Scientist: The target is enhancer of rudimentary homolog from Naegleria: MSKGHSILLVQFEKSAQSRTYFDYESVSEMADGVCKLFERSLKKINSSKSKVQYSVADLHDWIDRLTDITCLTFKDAAYIPHDRDWIKKTVYNHLKKTVEKANKSNNNNN

The starting nanobody, numbered sequentially along its chain, is: QVQLVESGGGPVEAGGSLRLSCAASGRIDSDYNLAWFRQAPGKEREFLSVLFLSDGTTSIADSVKGRFTMSRDPAKITVYLQMNGLKPEDTAVYYCAATSRFSGSGTGSSDLFDDWGQGTQVTVSS

Folding the sequences together gives this model.
Amino acid sequence: MSKGHSILLVQFEKSAQSRTYFDYESVSEMADGVCKLFERSLKKINSSKSKVQYSVADLHDWIDRLTDITCLTFKDAAYIPHDRDWIKKTVYNHLKKTVEKANKSNNNNN
Amino acid sequence: QVQLVESGGGPVEAGGSLRLSCAASGRIDSDYNLAWFRQAPGKEREFLSVLFLSDGTTSIADSVKGRFTMSRDPAKITVYLQMNGLKPEDTAVYYCAATSRFSGSGTGSSDLFDDWGQGTQVTVSS
């Protein structure tokens, strides 16, 4: 199993039938996955907007409304569990890096 | 609403330095990000740097890394762009911008910013 492989365990609703998991090759991909899940929920509510933009508070509130969320990350031959607060911080740090990535792409296109 | 006022632009000889300032006021809190952009005539706005008010961290574009640095006055919401080793290619209008929002896509980073200053002209002579 590659270093940084991540398993995101989510229960979207109170029903246990809403339990699922996602696996990602890295923590960065897991964080991106969480953002995309949230963005899909925003598009259902604000379908008239072509671009989805949000505050970190909106994202954190959405994560808090999930019945359950846990992330397991592979490190040193074991999966280490991380709670909701760790996920919030990790996703926020990812959003900051996403601004950097977009800038690199724009600035390097000559 | 957030009000942004840039200052410190002007003419400078190649190899010289300038420090731009952006004073932010209005409804701004620690969830805001402040950024510097520039726009040369006929070109798209180019992202230069961002400072995250939540933790004071900064990111700077590769094109100006090592020459430009972004910082903040610890006592007030004023951010700076220190520009060293200026080149004629740095000639542009420099904008300060603010947002409290993010996008997971990351494309079109200027689209994230709702509040913009009037801009300050930097002209680098050869």
């Amino acid at each position: 199993m590659s270093k940084g492989h991540s398993i995101l365990l989510v229960q979207f609703e109170k029903s246990a039938q809403s339990r699922t998991y996602f696996d990602y090759e890295s923590v960065s991909e897991m964080a991106d996955g969480v953002c995309k899940l949230f963005e899909r929920s925003l598009k259902k509510i604000n379908s008239s907007k072509s671009k989805v933009q949000y505050s970190v508070a909106d994202l954190h509130d959405w994560i808090d409304r999930l019945t359950d969320i846990t992330c397991l990350t592979f490190k040193d031959a074991a999966y280490i569990p991380h709670d909701r607060d760790w996920i919030k911080k990790t996703v926020y740090n990812h959003l900051k890096k996403t601004v950097e990535k977009a800038n690199k792409s724009n600035n390097n296109n000559n | 609403q957030v009000q942004l006022v840039e200052s410190g632009g002007g003419p400078v000889e190649a190899g010289g330095s300038l420090r731009l300032s952006c004073a932010a006021s209005g409804r701004i809190d620690s969830d805001y990000n402040l950024a510097w952009f520039r726009q040369a005539p006929g070109k798209e706005r180019e992202f230069l740097s961002v400072l995250f008010l939540s933790d004071g961290t900064t990111s700077i574009a590769d094109s100006v890394k090592g020459r430009f640095t972004m910082s903040r006055d610890p006592a007030k919401i004023t951010v700076y762009l220190q520009m060293n080793g200026l080149k004629p290619e740095d000639t542009a209008v420099y904008y300060c911008a603010a947002t409290s929002r993010f996008s997971g896509s990351g494309t079109g980073s200027s689209d994230l910013f709702d509040d913009w200053g009037q801009g300050t002209q930097v002209t680098v002579s050869s």

Every binding verdict here is computed from predicted structures, and neither is measured.

Is the R101G/G104R/L112M variant worth pursuing for binding?

Colleague: No, it is predicted to bind worse. All three substitutions lie in the binder's CDR3 loop. Neither this candidate nor the starting design docks convincingly, so contacts cannot explain the difference. The starting design remains the baseline.

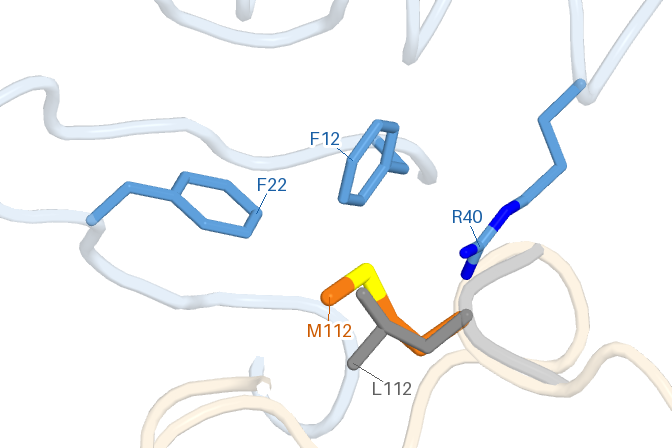
L112M is shown with target Phe12, Phe22 and Arg40, the old binder overlaid on the new pose, with the old side chain gray, the new one orange and target residues blue. Only one of the repeated predictions is pictured each time, with dashes for its possible hydrogen bonds; the discussion ignores those that don't recur across predictions.

Scientist: Does D31W/S54G/S103A hold on to the target more tightly?

Colleague: Seemingly yes, with a far stronger predicted grip, and it becomes the baseline. A definite pose emerges, with Trp31 in CDR1 resting against target Val56, His60 and Tyr92. Gly54 in CDR2 and Ala103 in CDR3 only graze the target. A large ring plausibly suits that hydrophobic, aromatic patch better than a charged aspartate, though the three substitutions share the credit.

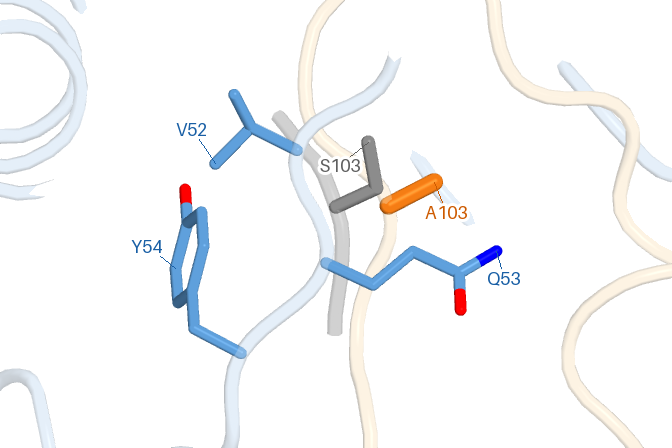
S103A is shown with target Val52, Gln53 and Tyr54.

Scientist: What happens to binding if we go with D55N/S109G?

Colleague: Predicted binding gets weaker. In CDR2, Asn55 still lies against target Tyr92 and Lys96, but lacks the charge for aspartate's salt bridge to that lysine. In CDR3, Gly109 gives up serine's hydrogen bond to target Asn103. Either loss could matter.

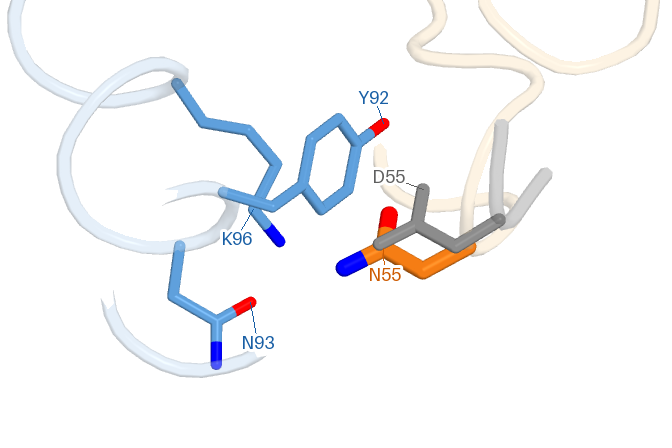
D55N is shown with target Tyr92, Asn93 and Lys96.

Scientist: In which direction does R101F shift affinity?

Colleague: Neither; predicted affinity is about the same, so the baseline keeps Arg101. The arginine hydrogen-bonds to target Gln53 and leans on Gln53 and Tyr54. Phenylalanine loses the bond but extends the packing to target Ser55, perhaps an even trade.

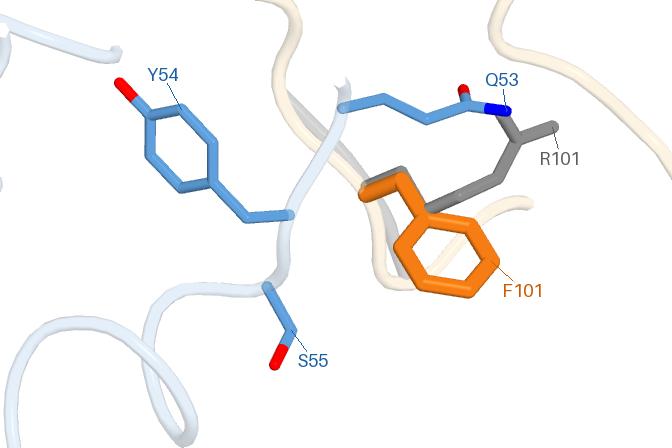
R101F is shown with target Gln53, Tyr54 and Ser55.

Scientist: Would you call F52Y/A103I beneficial, detrimental or neutral?

Colleague: Strongly detrimental in the prediction, and the candidate no longer settles into a reliable pose. In the baseline, CDR2's Phe52 sits against target Lys96 and Val99, while Ala103 brushes target Val52, Gln53 and Thr98. The added hydroxyl or the bulkier, branched isoleucine may not fit.

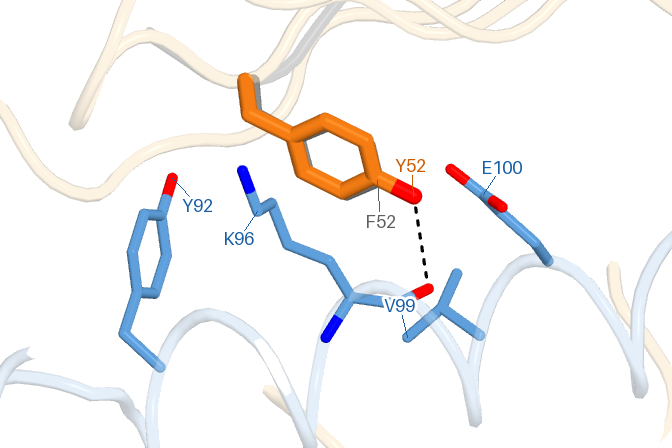
F52Y is shown with target Tyr92, Lys96, Val99 and Glu100.

Scientist: Is G54Y/S109D worth pursuing?

Colleague: No, it is expected to bind worse. The binder's new Tyr54 meets target Tyr92, but Trp31 loses its contact with that same ring. Asp109 lies against target Lys51, abandoning serine's hydrogen bond to target Asn103. The new contacts apparently do not repay those lost.

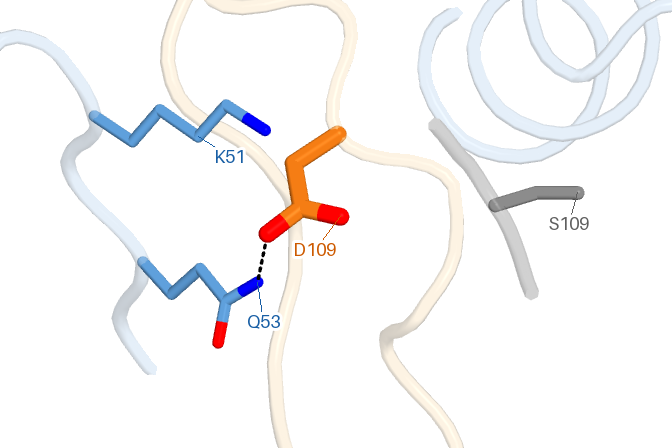
S109D is shown with target Lys51 and Gln53, the old binder overlaid on the new pose.

Scientist: Does D55E/R101W grip the target more tightly?

Colleague: Seemingly not; its modelled grip loosens greatly. Glutamate keeps the charge that pairs with target Lys96 but is longer, and tryptophan brings a bulky ring where arginine bonds to target Gln53. With no trustworthy pose for the candidate, the cause stays unclear.

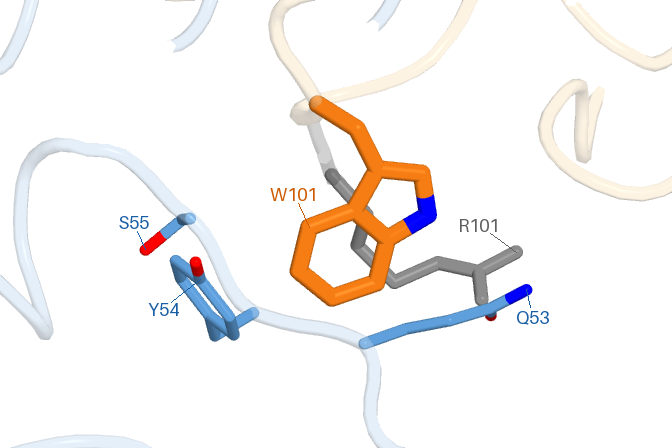
R101W is shown with target Gln53, Tyr54 and Ser55, the variant overlaid on the earlier design's pose.

Scientist: What happens to binding with S100N/G104S?

Colleague: It improves in the prediction, and both CDR3 substitutions join the baseline. Ser104 keeps glycine's backbone hydrogen bond with target Val52 and adds packing against Val52 and Glu39. Asn100, like the serine before it, only skims target Tyr54, Ser55 and Val56, while Trp31 gains contact with target Ala57. A snugger fit may explain the gain, but neither substitution is tested alone.

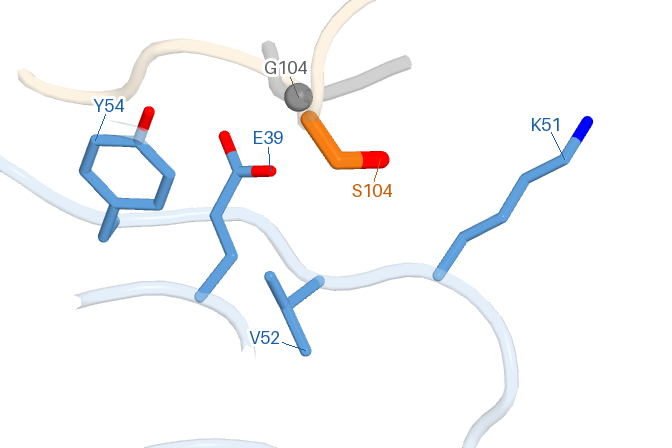
G104S is shown with target Glu39, Lys51, Val52 and Tyr54.

Scientist: Which way does G108I move affinity?

Colleague: Upward; computed affinity rises, making this the baseline. Glycine at this CDR3 position hardly reaches target Ala102 and Asn106, whereas isoleucine nestles against Val99 on the target helix. The binder's Phe102 also gains target Tyr92 and Lys96. Better hydrophobic coverage seems to outweigh losing two backbone hydrogen bonds and the Ala57 contact, and bringing binder Lys65 near the like-charged target Lys104.

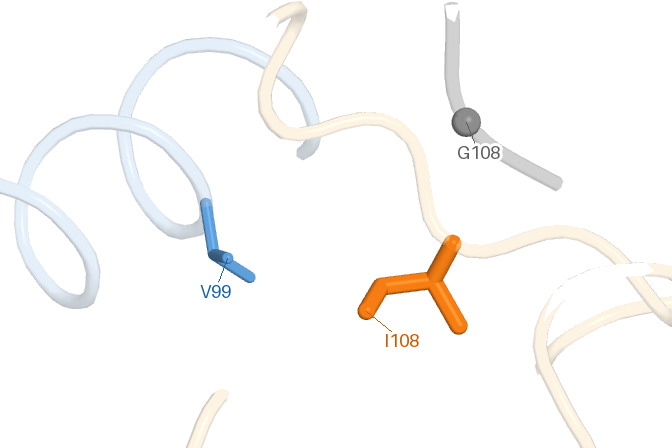
G108I is shown with target Val99, the old binder overlaid on the new pose.

Scientist: Choose one label for W31D/N100S/F102Y: beneficial, detrimental or neutral.

Colleague: Detrimental, by a large predicted margin. Asp31 merely grazes target Ala57, forfeiting tryptophan's hold on Val56, His60 and Tyr92. In CDR3, Tyr102 loses phenylalanine's contacts with target Tyr92 and Lys96, while Ser100 stays as peripheral as asparagine. Lost aromatic packing is the likely cost.

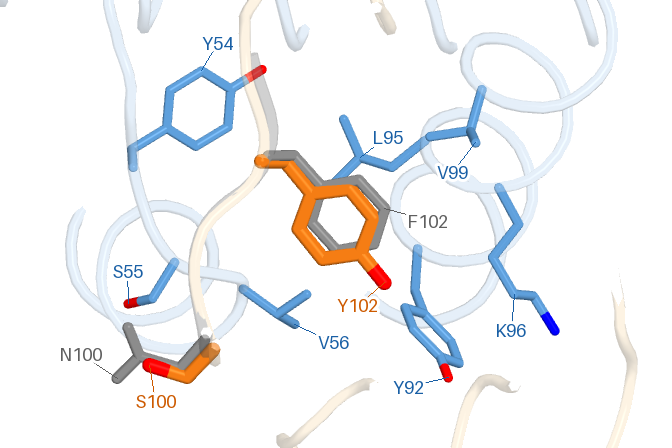
F102Y and N100S are shown with target Tyr54, Val56, Tyr92, Leu95, Lys96 and Val99.

Scientist: Is R101M/G106A worth pursuing for binding?

Colleague: No, it is predicted to bind far worse. Met101 lies along target Gln53, Tyr54 and Ser55 without arginine's hydrogen bond. In CDR3, Gly106 skims target Thr98, Val99 and Ala102, but alanine brushes only Ala102. Binder Phe102 also loses target Tyr92 and Lys96. Since R101F drops the same hydrogen bond harmlessly on an earlier baseline, the loop may need glycine's small size or flexibility at 106.

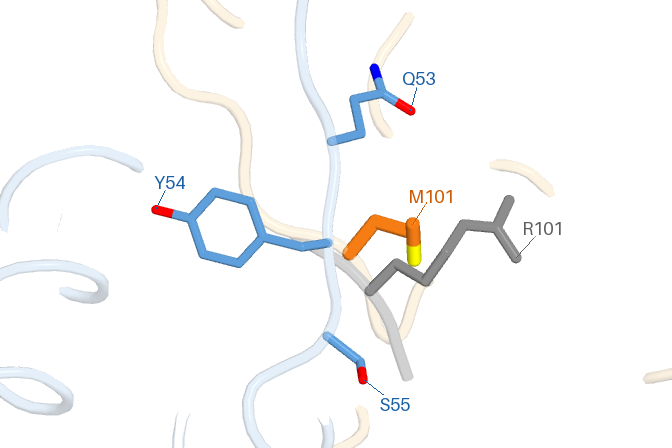
R101M is shown with target Gln53, Tyr54 and Ser55.

Scientist: Does F52Q hold on more tightly?

Colleague: Seemingly not; its predicted hold is much looser, and no dependable pose remains. This single substitution points directly to the binder's Phe52. A polar amide probably cannot replace a ring that covers target Val99 and, presumably, the hydrocarbon stem of Lys96.

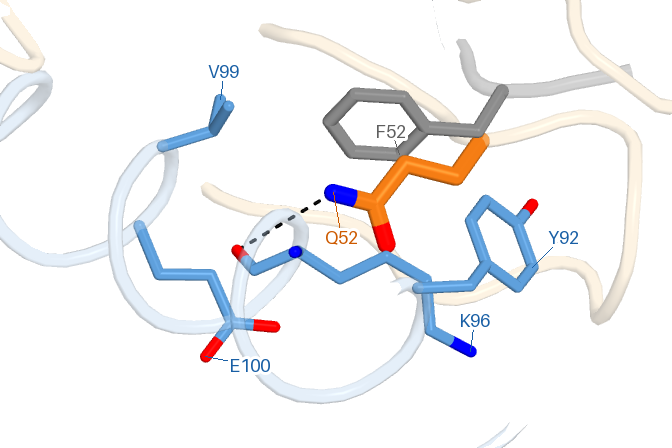
F52Q is shown with target Tyr92, Lys96, Val99 and Glu100.

Scientist: What happens if we go with W31Q/F52W?

Colleague: Modelled binding gets much weaker. Trp52 keeps contact with target Lys96 and Val99 and adds Glu100, but Gln31 only brushes target Val56 and Ala57. Binder Arg101 and Phe102 also lose some packing. Although Ile108 gains target Asn103, the additions apparently cannot make up for the vacated Trp31 patch, and the larger ring at 52 may carry its own cost.

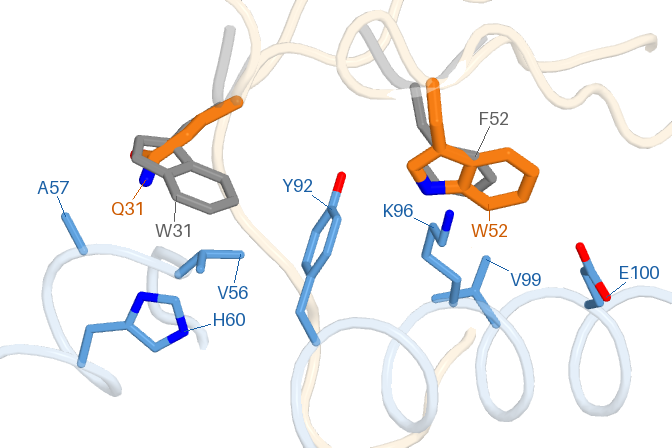
F52W and W31Q are shown with target Val56, Ala57, His60, Tyr92, Lys96, Val99 and Glu100.

Scientist: Predict the direction in which D111N shifts affinity.

Colleague: Neither direction; expected affinity is roughly unchanged, and the baseline stays. Asp111 in CDR3 hydrogen-bonds to target Gln53, whereas asparagine scarcely reaches it. That bond therefore seems to contribute little, perhaps because water can replace it.

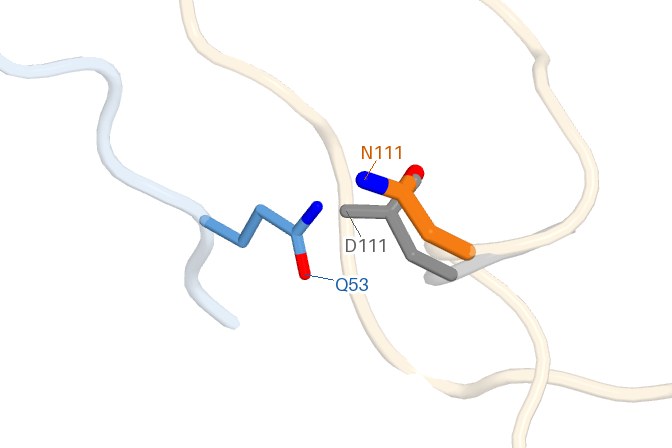
D111N is shown with target Gln53.

Scientist: Is R101Y/G106A beneficial, detrimental or neutral?

Colleague: Heavily detrimental to predicted binding. Tyr101 contacts target Gln53, Tyr54 and Ser55, as the tolerated phenylalanine does. Ala106 loses glycine's light touch on target Val99, and binder Phe102 again parts from target Tyr92 and Lys96. The repetition strengthens the suspicion against G106A without isolating it.

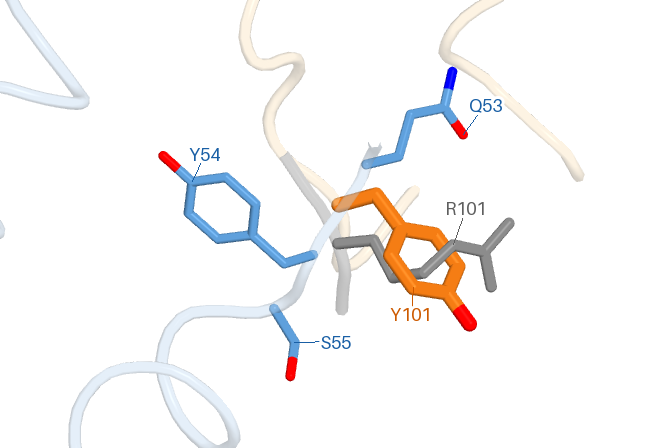
R101Y is shown with target Gln53, Tyr54 and Ser55.

Scientist: Is F102Y worth pursuing on its own?

Colleague: No, its computed binding is worse. Tyr102 retains the backbone hydrogen bond with target Tyr54 and the packing against Val56, Leu95 and Val99, but loses Tyr92 and Lys96. Binder Arg101 also stops leaning on target Gln53. The hydroxyl probably suits this largely nonpolar site poorly. The drop is smaller than with W31D/N100S/F102Y, suggesting that those other two substitutions together add damage.

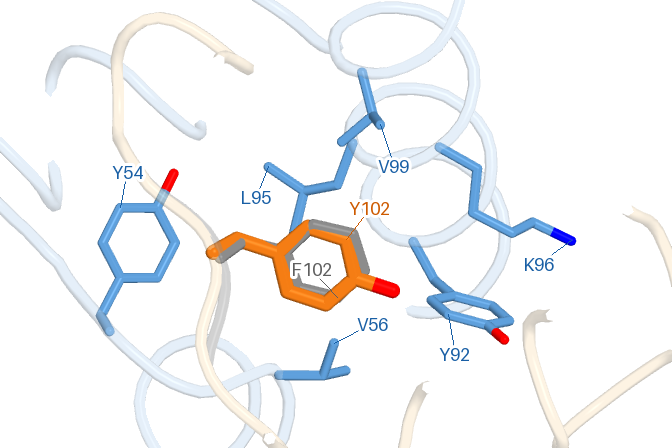
F102Y is shown with target Tyr54, Val56, Tyr92, Leu95, Lys96 and Val99.

Scientist: Does R101W/G106Y/D111T hold the target more tightly?

Colleague: Seemingly not; its predicted grip weakens sharply, and the pose shifts. Trp101 only grazes target Tyr54 and Ser55, and Thr111 makes no consistent contact, so both hydrogen bonds to target Gln53 disappear. Tyr106 ends up brushing target Lys36 and Lys43, while binder Phe102 loses target Tyr92 and Lys96. The added bulk may unseat CDR3.

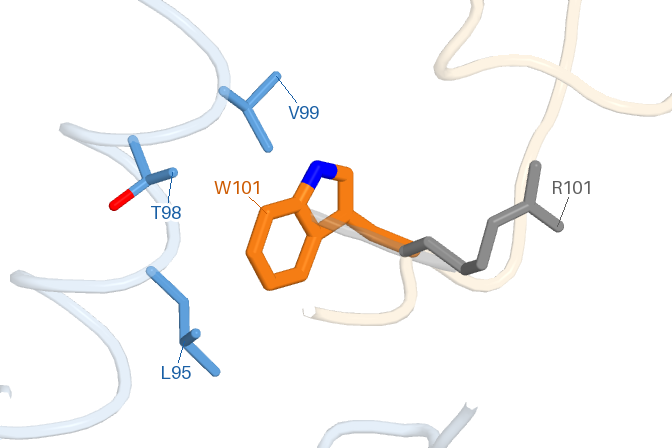
R101W is shown with target Leu95, Thr98 and Val99, the old binder overlaid on the new pose.

Scientist: Which design is best overall?

Colleague: The one carrying D31W/S54G/S100N/S103A/G104S/G108I, which has a confidently modelled interface and is predicted to bind far better than the start: QVQLVESGGGPVEAGGSLRLSCAASGRIDSWYNLAWFRQAPGKEREFLSVLFLGDGTTSIADSVKGRFTMSRDPAKITVYLQMNGLKPEDTAVYYCAATNRFASSGTISSDLFDDWGQGTQVTVSS

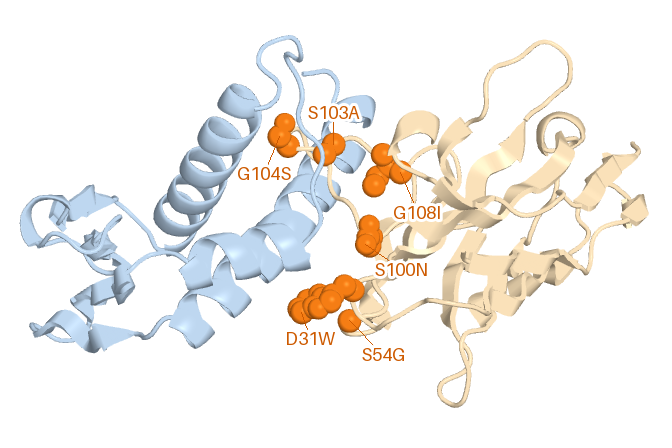
The whole final complex is shown with the target pale blue, the binder pale orange and side chains that differ from the start as orange spheres.

Scientist: What does this target want from a binder?

Colleague: The predictions favor hydrophobic side chains against its helices: Trp31 on target Val56, His60 and Tyr92, Phe52 on Lys96 and Val99, Ile108 on Val99, and Phe102 spanning Val56, Tyr92, Leu95, Lys96 and Val99. The binder's Phe102 and Ser104 also form backbone hydrogen bonds with the target loop at Tyr54 and Val52.

Around that core, they favor keeping the acidic Asp55 opposite target Lys96, small residues at binder positions 103 and 54, glycine at 106 and serine at 109, though all this rests on combined substitutions. Binder position 101 tolerates phenylalanine and 111 tolerates asparagine, without gain. They argue against trading the rings at 31 or 52 for polar side chains, adding a hydroxyl at 102, or crowding CDR3 in ways that draw Phe102 away from target Tyr92 and Lys96.